# Fitting an antibody to a loop of a DOMON-like protein

The surface this antibody Fv covered on its target, a DOMON-like domain-containing protein, was mostly one long loop, rich in glutamates, tyrosines and prolines. The heavy chain (HC) met its first half and the light chain (LC) its second. All structures and outcomes here came from computation, not experiment.

Target: MASYELSAFDRFHAVSVVGAIEQQAPHTLNVGFWIRDPNQLIVWPQEVAAHPRQDFLWEETCFEIFVGVHDEDYYREINLSPSQAWQSYQFEEYRYPESMPPLAAYDIELNHLKRTHYGLNVSLDLGQFMQQHRLKWANLYLGLTAVLKTKEGMQYYAMQHSGKSADFHNKRDWLHQF

Starting design: VH: DVQLQESGPSLVKPSQTLSLTCSVTGDSITSHTWSWIRKFPGNRLEYMGYVSIRGKARYNPSLKSRISITRDTSKNQYYLDLNSVTTEDTATYYCANEWRDYWGQGTLVTVSA VL: DIVLTQSPATLSVTPGNSVSLSCRASQSVYNYLHWYQQKSHESPRLLIKFASTRVSGIPSRFSGSGSGTDFTLSINSVETEDFGMYFCQQIGSFPPTFGGGTKLEIK

Folding the sequences together gives this model.
């Protein structure tokens, strides 16, 4: 299990976010997000149990996982809402295809998504994605990000911000190796 | 307000290279993917390829080795080069970002001796 | 490549009547199918995205349905401005491919 402190793109330090990653054989990815918000700045979306997949989750507080493949351009983005809604998107390369919403991916399955006192826990089944592309864990790398809607505006947290703007799709910022 | 405009020759001889320019106004060419799409006589549409946000090109396999798509960010233009044309390449050529429904007016290119 | 087969090739209709246009894919494209209208001497115009989502500004008489391999564009109470070509496009697998089109013409 590895953990990463996520940082805001702006000089915003009032909320701390830590993500922890654990692979579980054969194709299960477990991720936990831990948040410390002592001044209660985060605006949390309402729980919506009736909508397991939902687009545009990044318009509210949303946690995201990017699954990259070494030496390949394609990747997956998984969006996770404290409301219990989620979505998985597929890209063939950097932000392509450019459709809005992005194309949904159906080769990643949600095992569970749980809102906690301190954040969010998720378990994903990557089996179909990995089998279709003949991938092992060593072929993958991971990025963790969060969009936090705060009383003072939107804040964009990532493992790293290598660009001049907040851009979660920069693969250089997806730091976790398996 | 994004606008696309094709320019280039309307007549090209067989075996020559067809070269077209798309001029983009209203947005930076580095903000989107930009495509070339052509329409043959008889109303068949063919997706030719694109240049990505980061300048990488990708082509329809049916055109490989003959096609090149490039861009010039200082001029806010992107280009189509199609080598070794035949009369079967006669078509109306569109520059587009079809994902955003941005299309040029189209330019008819006739390949004839 | 994914082949899209549109039928009929030509559809003659009296204004006020309703029509359905078919698009069939050679393999599943889920809901990753768009519908375009193209009138003479104009560029294509996006009508329906993701099989069933009408683009902002498109009249409600246009609707799309289907998923997987079989898709339908429906036009209720056809108006004179609706005559022209209609194309489906799959966007789920590169290269994006288009159907052969259906010409909607006045009877």
């Amino acid at each position: 299990m590895a953990s990463y402190e996520l940082s805001a793109f702006d000089r915003f330090h009032a909320v701390s976010v830590v993500g922890a990653i654990e692979q579980q054989a054969p194709h299960t990815l477990n991720v936990g997000f831990w948040i410390r918000d002592p001044n209660q700045l985060i605006v949390w979306p309402q729980e919506v149990a009736a909508h397991p997949r939902q687009d545009f989750l990044w318009e509210e507080t949303c946690f995201e996982i990017f699954v990259g493949v070494h030496d390949e351009d394609y990747y997956r983005e998984i969006n996770l809402s404290p409301s219990q809604a989620w979505q998985s998107y597929q890209f063939e390369e950097y932000r392509y295809p450019e459709s809005m919403p992005p194309l949904a991916a159906y080769d990643i399955e949600l095992n569970h998504l749980k809102r906690t006192h301190y954040g969010l826990n998720v378990s994903l089944d990557l089996g179909q994605f990995m089998q279709q592309h003949r991938l092992k864990w060593a072929n993958l790398y991971l990025g963790l990000t969060a969009v936090l809607k705060t009383k003072e505006g939107m804040q964009y947290y990532a493992m790293q911000h290598s660009g001049k703007s907040a851009d979660f799709h920069n693969k250089r910022d997806w730091l976790h190796q398996f | 307000d994004v606008q696309l405009q094709e320019s280039g020759p309307s007549l090209v001889k067989p075996s020559q290279t067809l070269s077209l320019t798309c001029s983009v106004t209203g947005d930076s060419i580095t903000s989107h993917t930009w495509s070339w799409i052509r329409k043959f006589p008889g109303n068949r549409l063919e997706y030719m390829g694109y240049v990505s946000i980061r300048g990488k090109a990708r082509y329809n396999p049916s055109l490989k080795s003959r096609i090149s798509i490039t861009r010039d960010t200082s001029k806010n233009q992107y280009y189509l080069d199609l080598n070794s044309v035949t009369t079967e390449d006669t078509a109306t050529y569109y520059c587009a970002n079809e994902w955003r429904d941005y299309w040029g007016q189209g330019t008819l290119v006739t390949v004839s001796a | 490549d994914i082949v899209l087969t549109q039928s009929p090739a030509t559809l003659s209709v009296t204004p006020g009547n309703s029509v359905s246009l078919s698009c069939r894919a050679s393999q599943s494209v889920y809901n990753y199918l768009h519908w375009y209208q193209q009138k003479s001497h104009e560029s294509p115009r996006l009508l329906i995205k993701f099989a069933s989502t009408r683009v902002s500004g498109i009249p409600s008489r246009f609707s799309g349905s289907g998923s997987g391999t079989d898709f339908t564009l429906s036009i209720n109470s056809v108006e004179t401005e609706d005559f022209g070509m209609y194309f489906c496009q799959q966007i789920g697998s590169f290269p994006p491919t288009f159907g052969g089109g259906t010409k909607l013409e006045i009877k």

Numbering runs sequentially along each chain, and residues without an HC or LC label belong to the target. Each variant was built on the best design so far, the working design, and compared with it.

## 1. HC Y50R

The HC Y50R variant, modelled with the target, was seemingly a weaker binder. In CDR-H2, HC Tyr50 had hydrogen-bonded to Glu93 and rested against it and Tyr96. Arginine formed salt bridges with Glu92 and Glu93, but HC Trp99 lost Tyr96 and HC Thr33 lost its side-chain hydrogen bond to Glu98. Matching charges apparently could not replace the ring's fit.

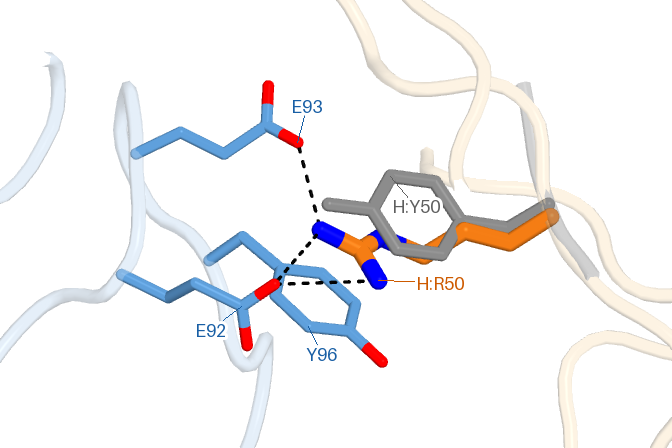
HC Y50R beside Glu92, Glu93 and Tyr96, with the old side chain gray, the new one orange and target residues blue. The close-ups each come from a single predicted structure, whose polar contacts are dashed; some don't hold up in repeat predictions, and the text doesn't count them.

## 2. HC D101N + LC Y30H

With HC D101N + LC Y30H, the complex was predicted to form more readily, and this became the working design. HC residue 101 made no steady target contact either way, while LC His30 lay against Tyr106 as the tyrosine had. A few contacts elsewhere disappeared. Removing a negative charge may have suited the acidic loop, but the contacts did not explain the gain.

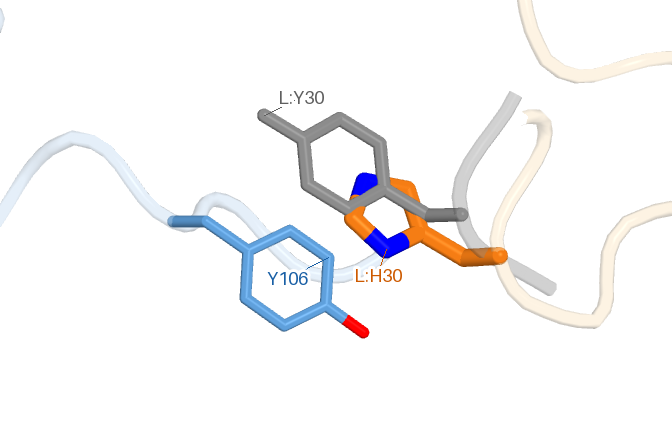
LC Y30H next to Tyr106.

## 3. HC W99Y

HC W99Y left the binder's predicted hold about as it was, and was not kept. In CDR-H3, tryptophan had covered Tyr96 through Ser99. Tyrosine still covered Pro97 through Ser99 and hydrogen-bonded to Tyr96, suggesting that either ring could serve.

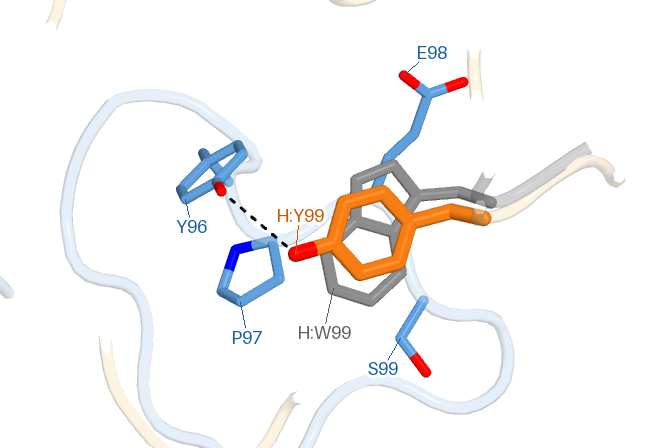
HC W99Y along Tyr96, Pro97, Glu98 and Ser99.

## 4. HC S52V + LC G92L

The HC S52V + LC G92L variant looked a far weaker binder in the model. HC Val52 pressed against Glu93 and Tyr96, where serine had only grazed Glu93. LC Leu92 brushed Gln90 as well as Leu103, which glycine had already skimmed. Contacts increased, but a greasy side chain crowding Glu93's carboxylate may have been costly.

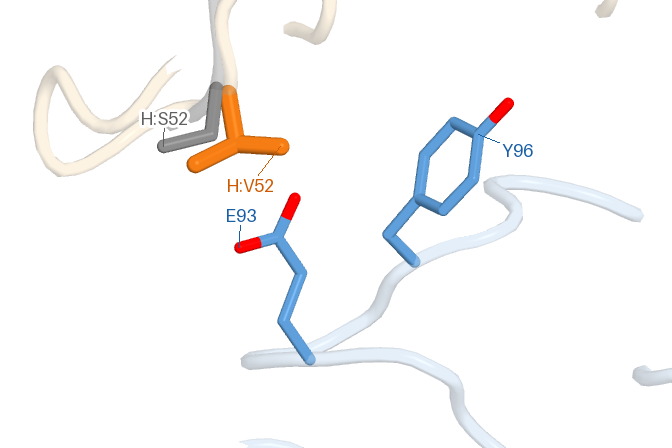
HC S52V near Glu93 and Tyr96.

## 5. HC R54T + LC F50Y

Given HC R54T + LC F50Y, the complex was expected to form less readily. HC Thr54 kept the arginine's contact with Tyr94 but gave up its charge and reach. In CDR-L2, LC Tyr50 retained phenylalanine's contacts with Met100 and Pro101, hydrogen-bonded to their backbone and reached Ser99. These additions left the decline unexplained, and either mutation could have caused it.

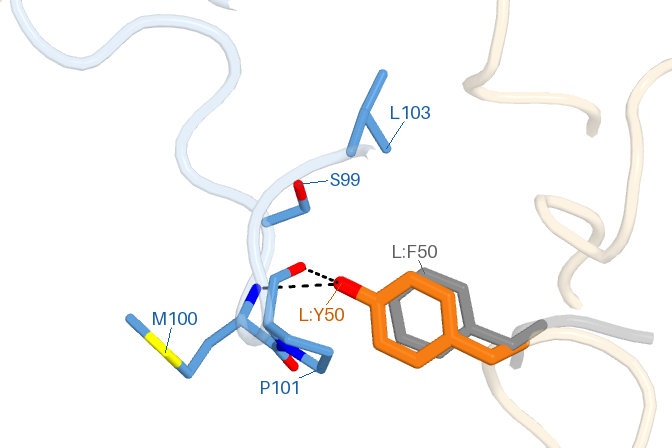
LC F50Y with Ser99, Met100, Pro101 and Leu103.

## 6. HC I53L + LC F50K

HC I53L + LC F50K loosened the predicted grip. HC Leu53 met Tyr94 as isoleucine had. LC Lys50 traded the ring's contact with Met100 and Pro101 for hydrogen bonds to Ser99 and the Pro101 backbone, plausibly a poor exchange on so nonpolar a patch.

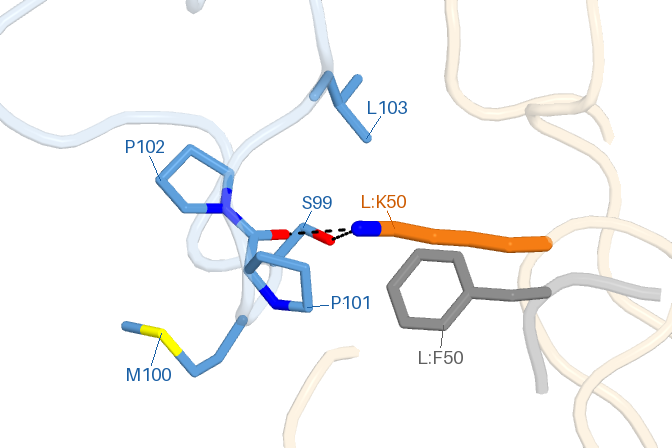
LC F50K beside the stretch from Ser99 to Leu103.

## 7. HC T33L

Modelled in the complex, HC T33L appeared to bind more weakly. Leucine preserved this CDR-H1 position's contact with Tyr96 and its backbone hydrogen bond to Glu98. It could only lean against the glutamate where threonine's hydroxyl had bonded to it, which probably accounted for the loss.

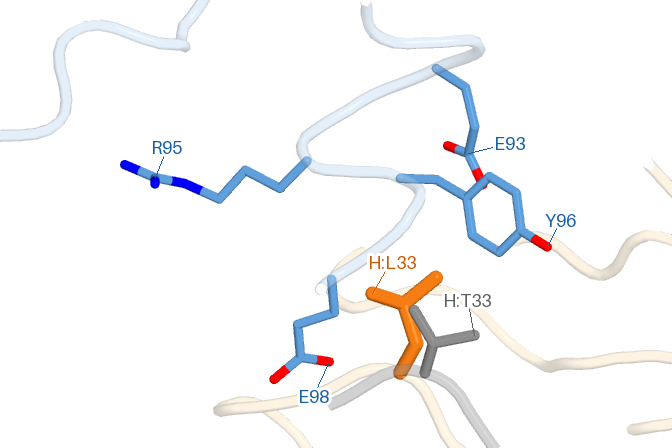
HC T33L among Glu93, Arg95, Tyr96 and Glu98.

## 8. HC W99Y + LC H30G

After HC W99Y + LC H30G, the complex was predicted to form far less readily. HC Tyr99 covered the same stretch as tryptophan, but LC Gly30 left Tyr106 without its histidine partner, and HC Thr33's hydroxyl let go of Glu98. Since HC W99Y alone had been neutral, the glycine was the likelier culprit.

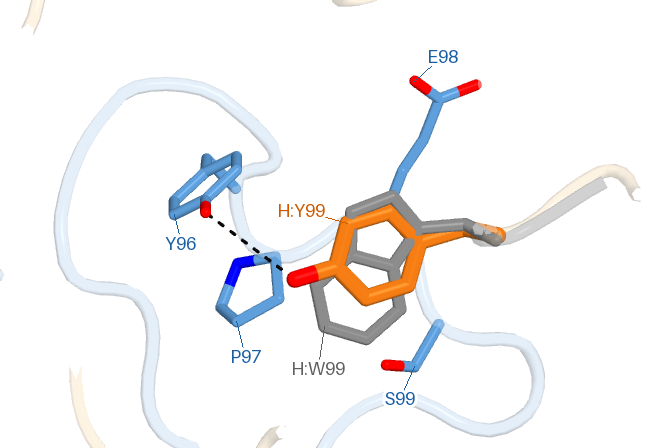
HC W99Y against Tyr96, Pro97, Glu98 and Ser99.

## 9. HC R58P

HC R58P left the computed hold roughly unchanged, and was set aside. Proline gave up the salt bridge to Glu92 and only skimmed Glu93, while HC Arg100 lost its bridge to Glu98. A new hydrogen bond from HC Ser52 to Glu93 may have compensated, or those bridges may have contributed little.

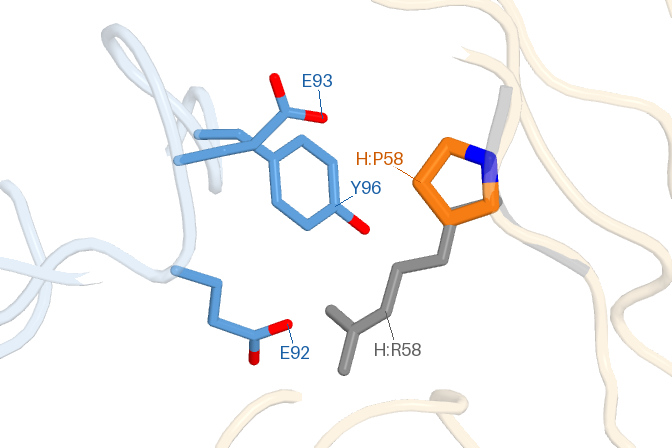
HC R58P near Glu92, Glu93 and Tyr96.

## 10. LC G92L

The LC G92L variant was modelled as a stronger binder and became the working design. In CDR-L3, leucine lightly touched Gln90, Glu92 and Leu103, where glycine had skimmed only Leu103. HC Arg54 also regained a hydrogen bond to Asn170. Leucine perhaps filled spare room at the edge, and its success alone implicated HC Val52 in variant 4.

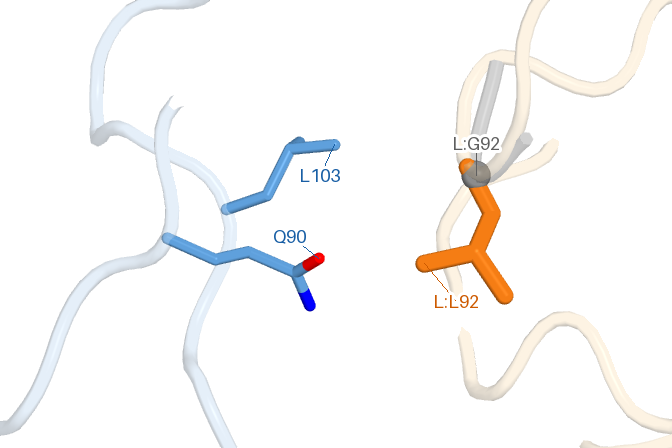
LC G92L with Gln90 and Leu103.

## 11. HC I53V + HC R100I

With HC I53V + HC R100I, the complex was expected to form less readily. HC Val53 stayed against Tyr94, but HC Ile100 merely grazed Glu98 in place of a salt bridge, and HC Thr33's hydroxyl bond vanished too. Thinner polar support for Glu98 was a plausible cause, though neither mutation was tried alone.

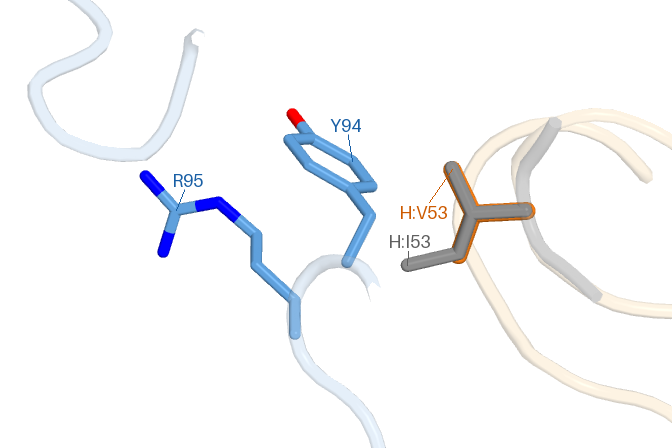
HC I53V beside Tyr94 and Arg95.

## 12. HC Y50A + LC S93R

HC Y50A + LC S93R weakened the modelled hold. HC Ala50 reached neither Glu93 nor Tyr96, and LC Arg93 lost serine's faint touch on Glu92. Neighbours made new hydrogen bonds, yet HC Trp99 and HC Thr33 lost the same contacts as in variant 1, hinting that HC Tyr50 supported them.

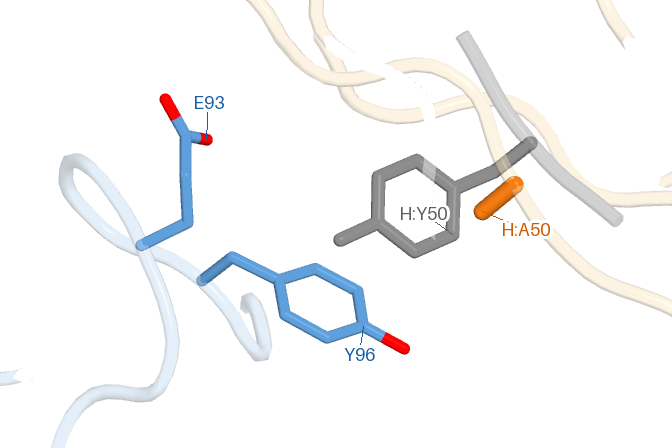
HC Y50A near Glu93 and Tyr96.

## 13. LC H30Y + LC L92I

The LC H30Y + LC L92I variant seemed no different as a binder in the model, so the working design stood. LC Tyr30 met Tyr106 as histidine had, and LC Ile92 repeated leucine's light contacts. Both swaps conserved the side chain's character.

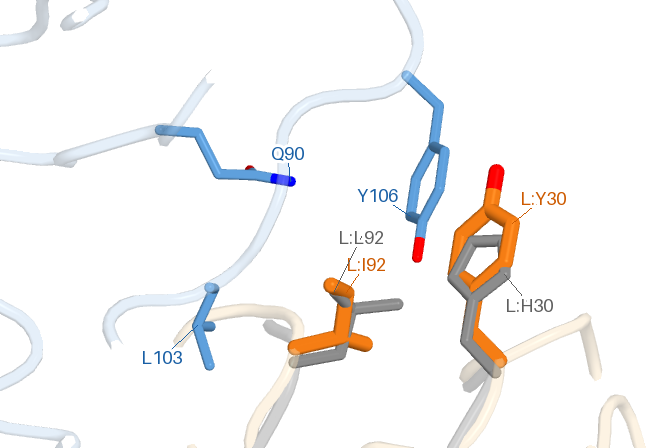
LC H30Y and LC L92I with Gln90, Leu103 and Tyr106.

## 14. HC S52N + LC N31K

Given HC S52N + LC N31K, the complex was predicted to form more readily, and both were kept. HC Asn52 hydrogen-bonded to Glu93, which serine had only grazed, offering a polar partner where valine could not. LC residue 31 had no steady target contact before or after, though neighbouring LC Tyr32 gained Tyr106. The credit could not be divided.

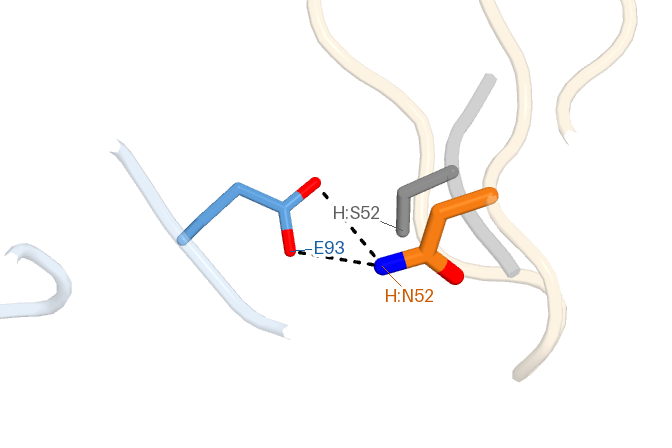
HC S52N next to Glu93.

## 15. HC Y50E + HC N97K

HC Y50E + HC N97K left the predicted hold far looser. HC Glu50 hydrogen-bonded to Tyr96 but surrendered the ring's contacts and placed a negative charge near the acidic loop. HC Lys97 lost asparagine's hydrogen bond to Glu98, and HC Trp99 again parted from Tyr96. New contacts elsewhere apparently could not offset these losses.

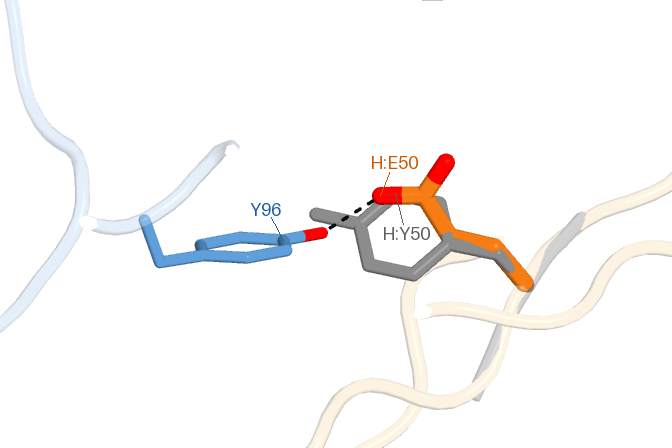
HC Y50E beside Tyr96, with the old binder laid onto the new pose.

## What the target wants

The best design was variant 14, carrying HC S52N + HC D101N + LC Y30H + LC N31K + LC G92L. It was predicted to bind far better than the start, with a confidently modelled interface.

Final design: VH: DVQLQESGPSLVKPSQTLSLTCSVTGDSITSHTWSWIRKFPGNRLEYMGYVNIRGKARYNPSLKSRISITRDTSKNQYYLDLNSVTTEDTATYYCANEWRNYWGQGTLVTVSA VL: DIVLTQSPATLSVTPGNSVSLSCRASQSVHKYLHWYQQKSHESPRLLIKFASTRVSGIPSRFSGSGSGTDFTLSINSVETEDFGMYFCQQILSFPPTFGGGTKLEIK

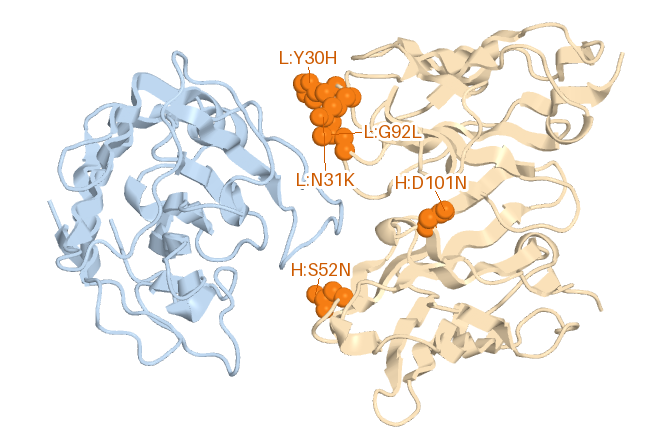
The final complex, with the target pale blue, the binder pale orange and side chains that differ from the start as orange spheres.

The predictions favored aromatic rings along the loop: tyrosine at HC 50 against Glu93 and Tyr96, tryptophan or tyrosine at HC 99, and histidine or tyrosine at LC 30 against Tyr106. Leucine or isoleucine suited LC 92. Less certainly, phenylalanine suited LC 50 over Met100 and Pro101.

The glutamates were best served by well-placed hydrogen-bond donors: HC Asn52 for Glu93, and HC His32, Thr33, Asn97 and Arg100 around Glu98. The predictions discouraged swapping such polar partners for greasy side chains, removing the rings at HC 50 or LC 30, and chasing salt bridges at the expense of fit.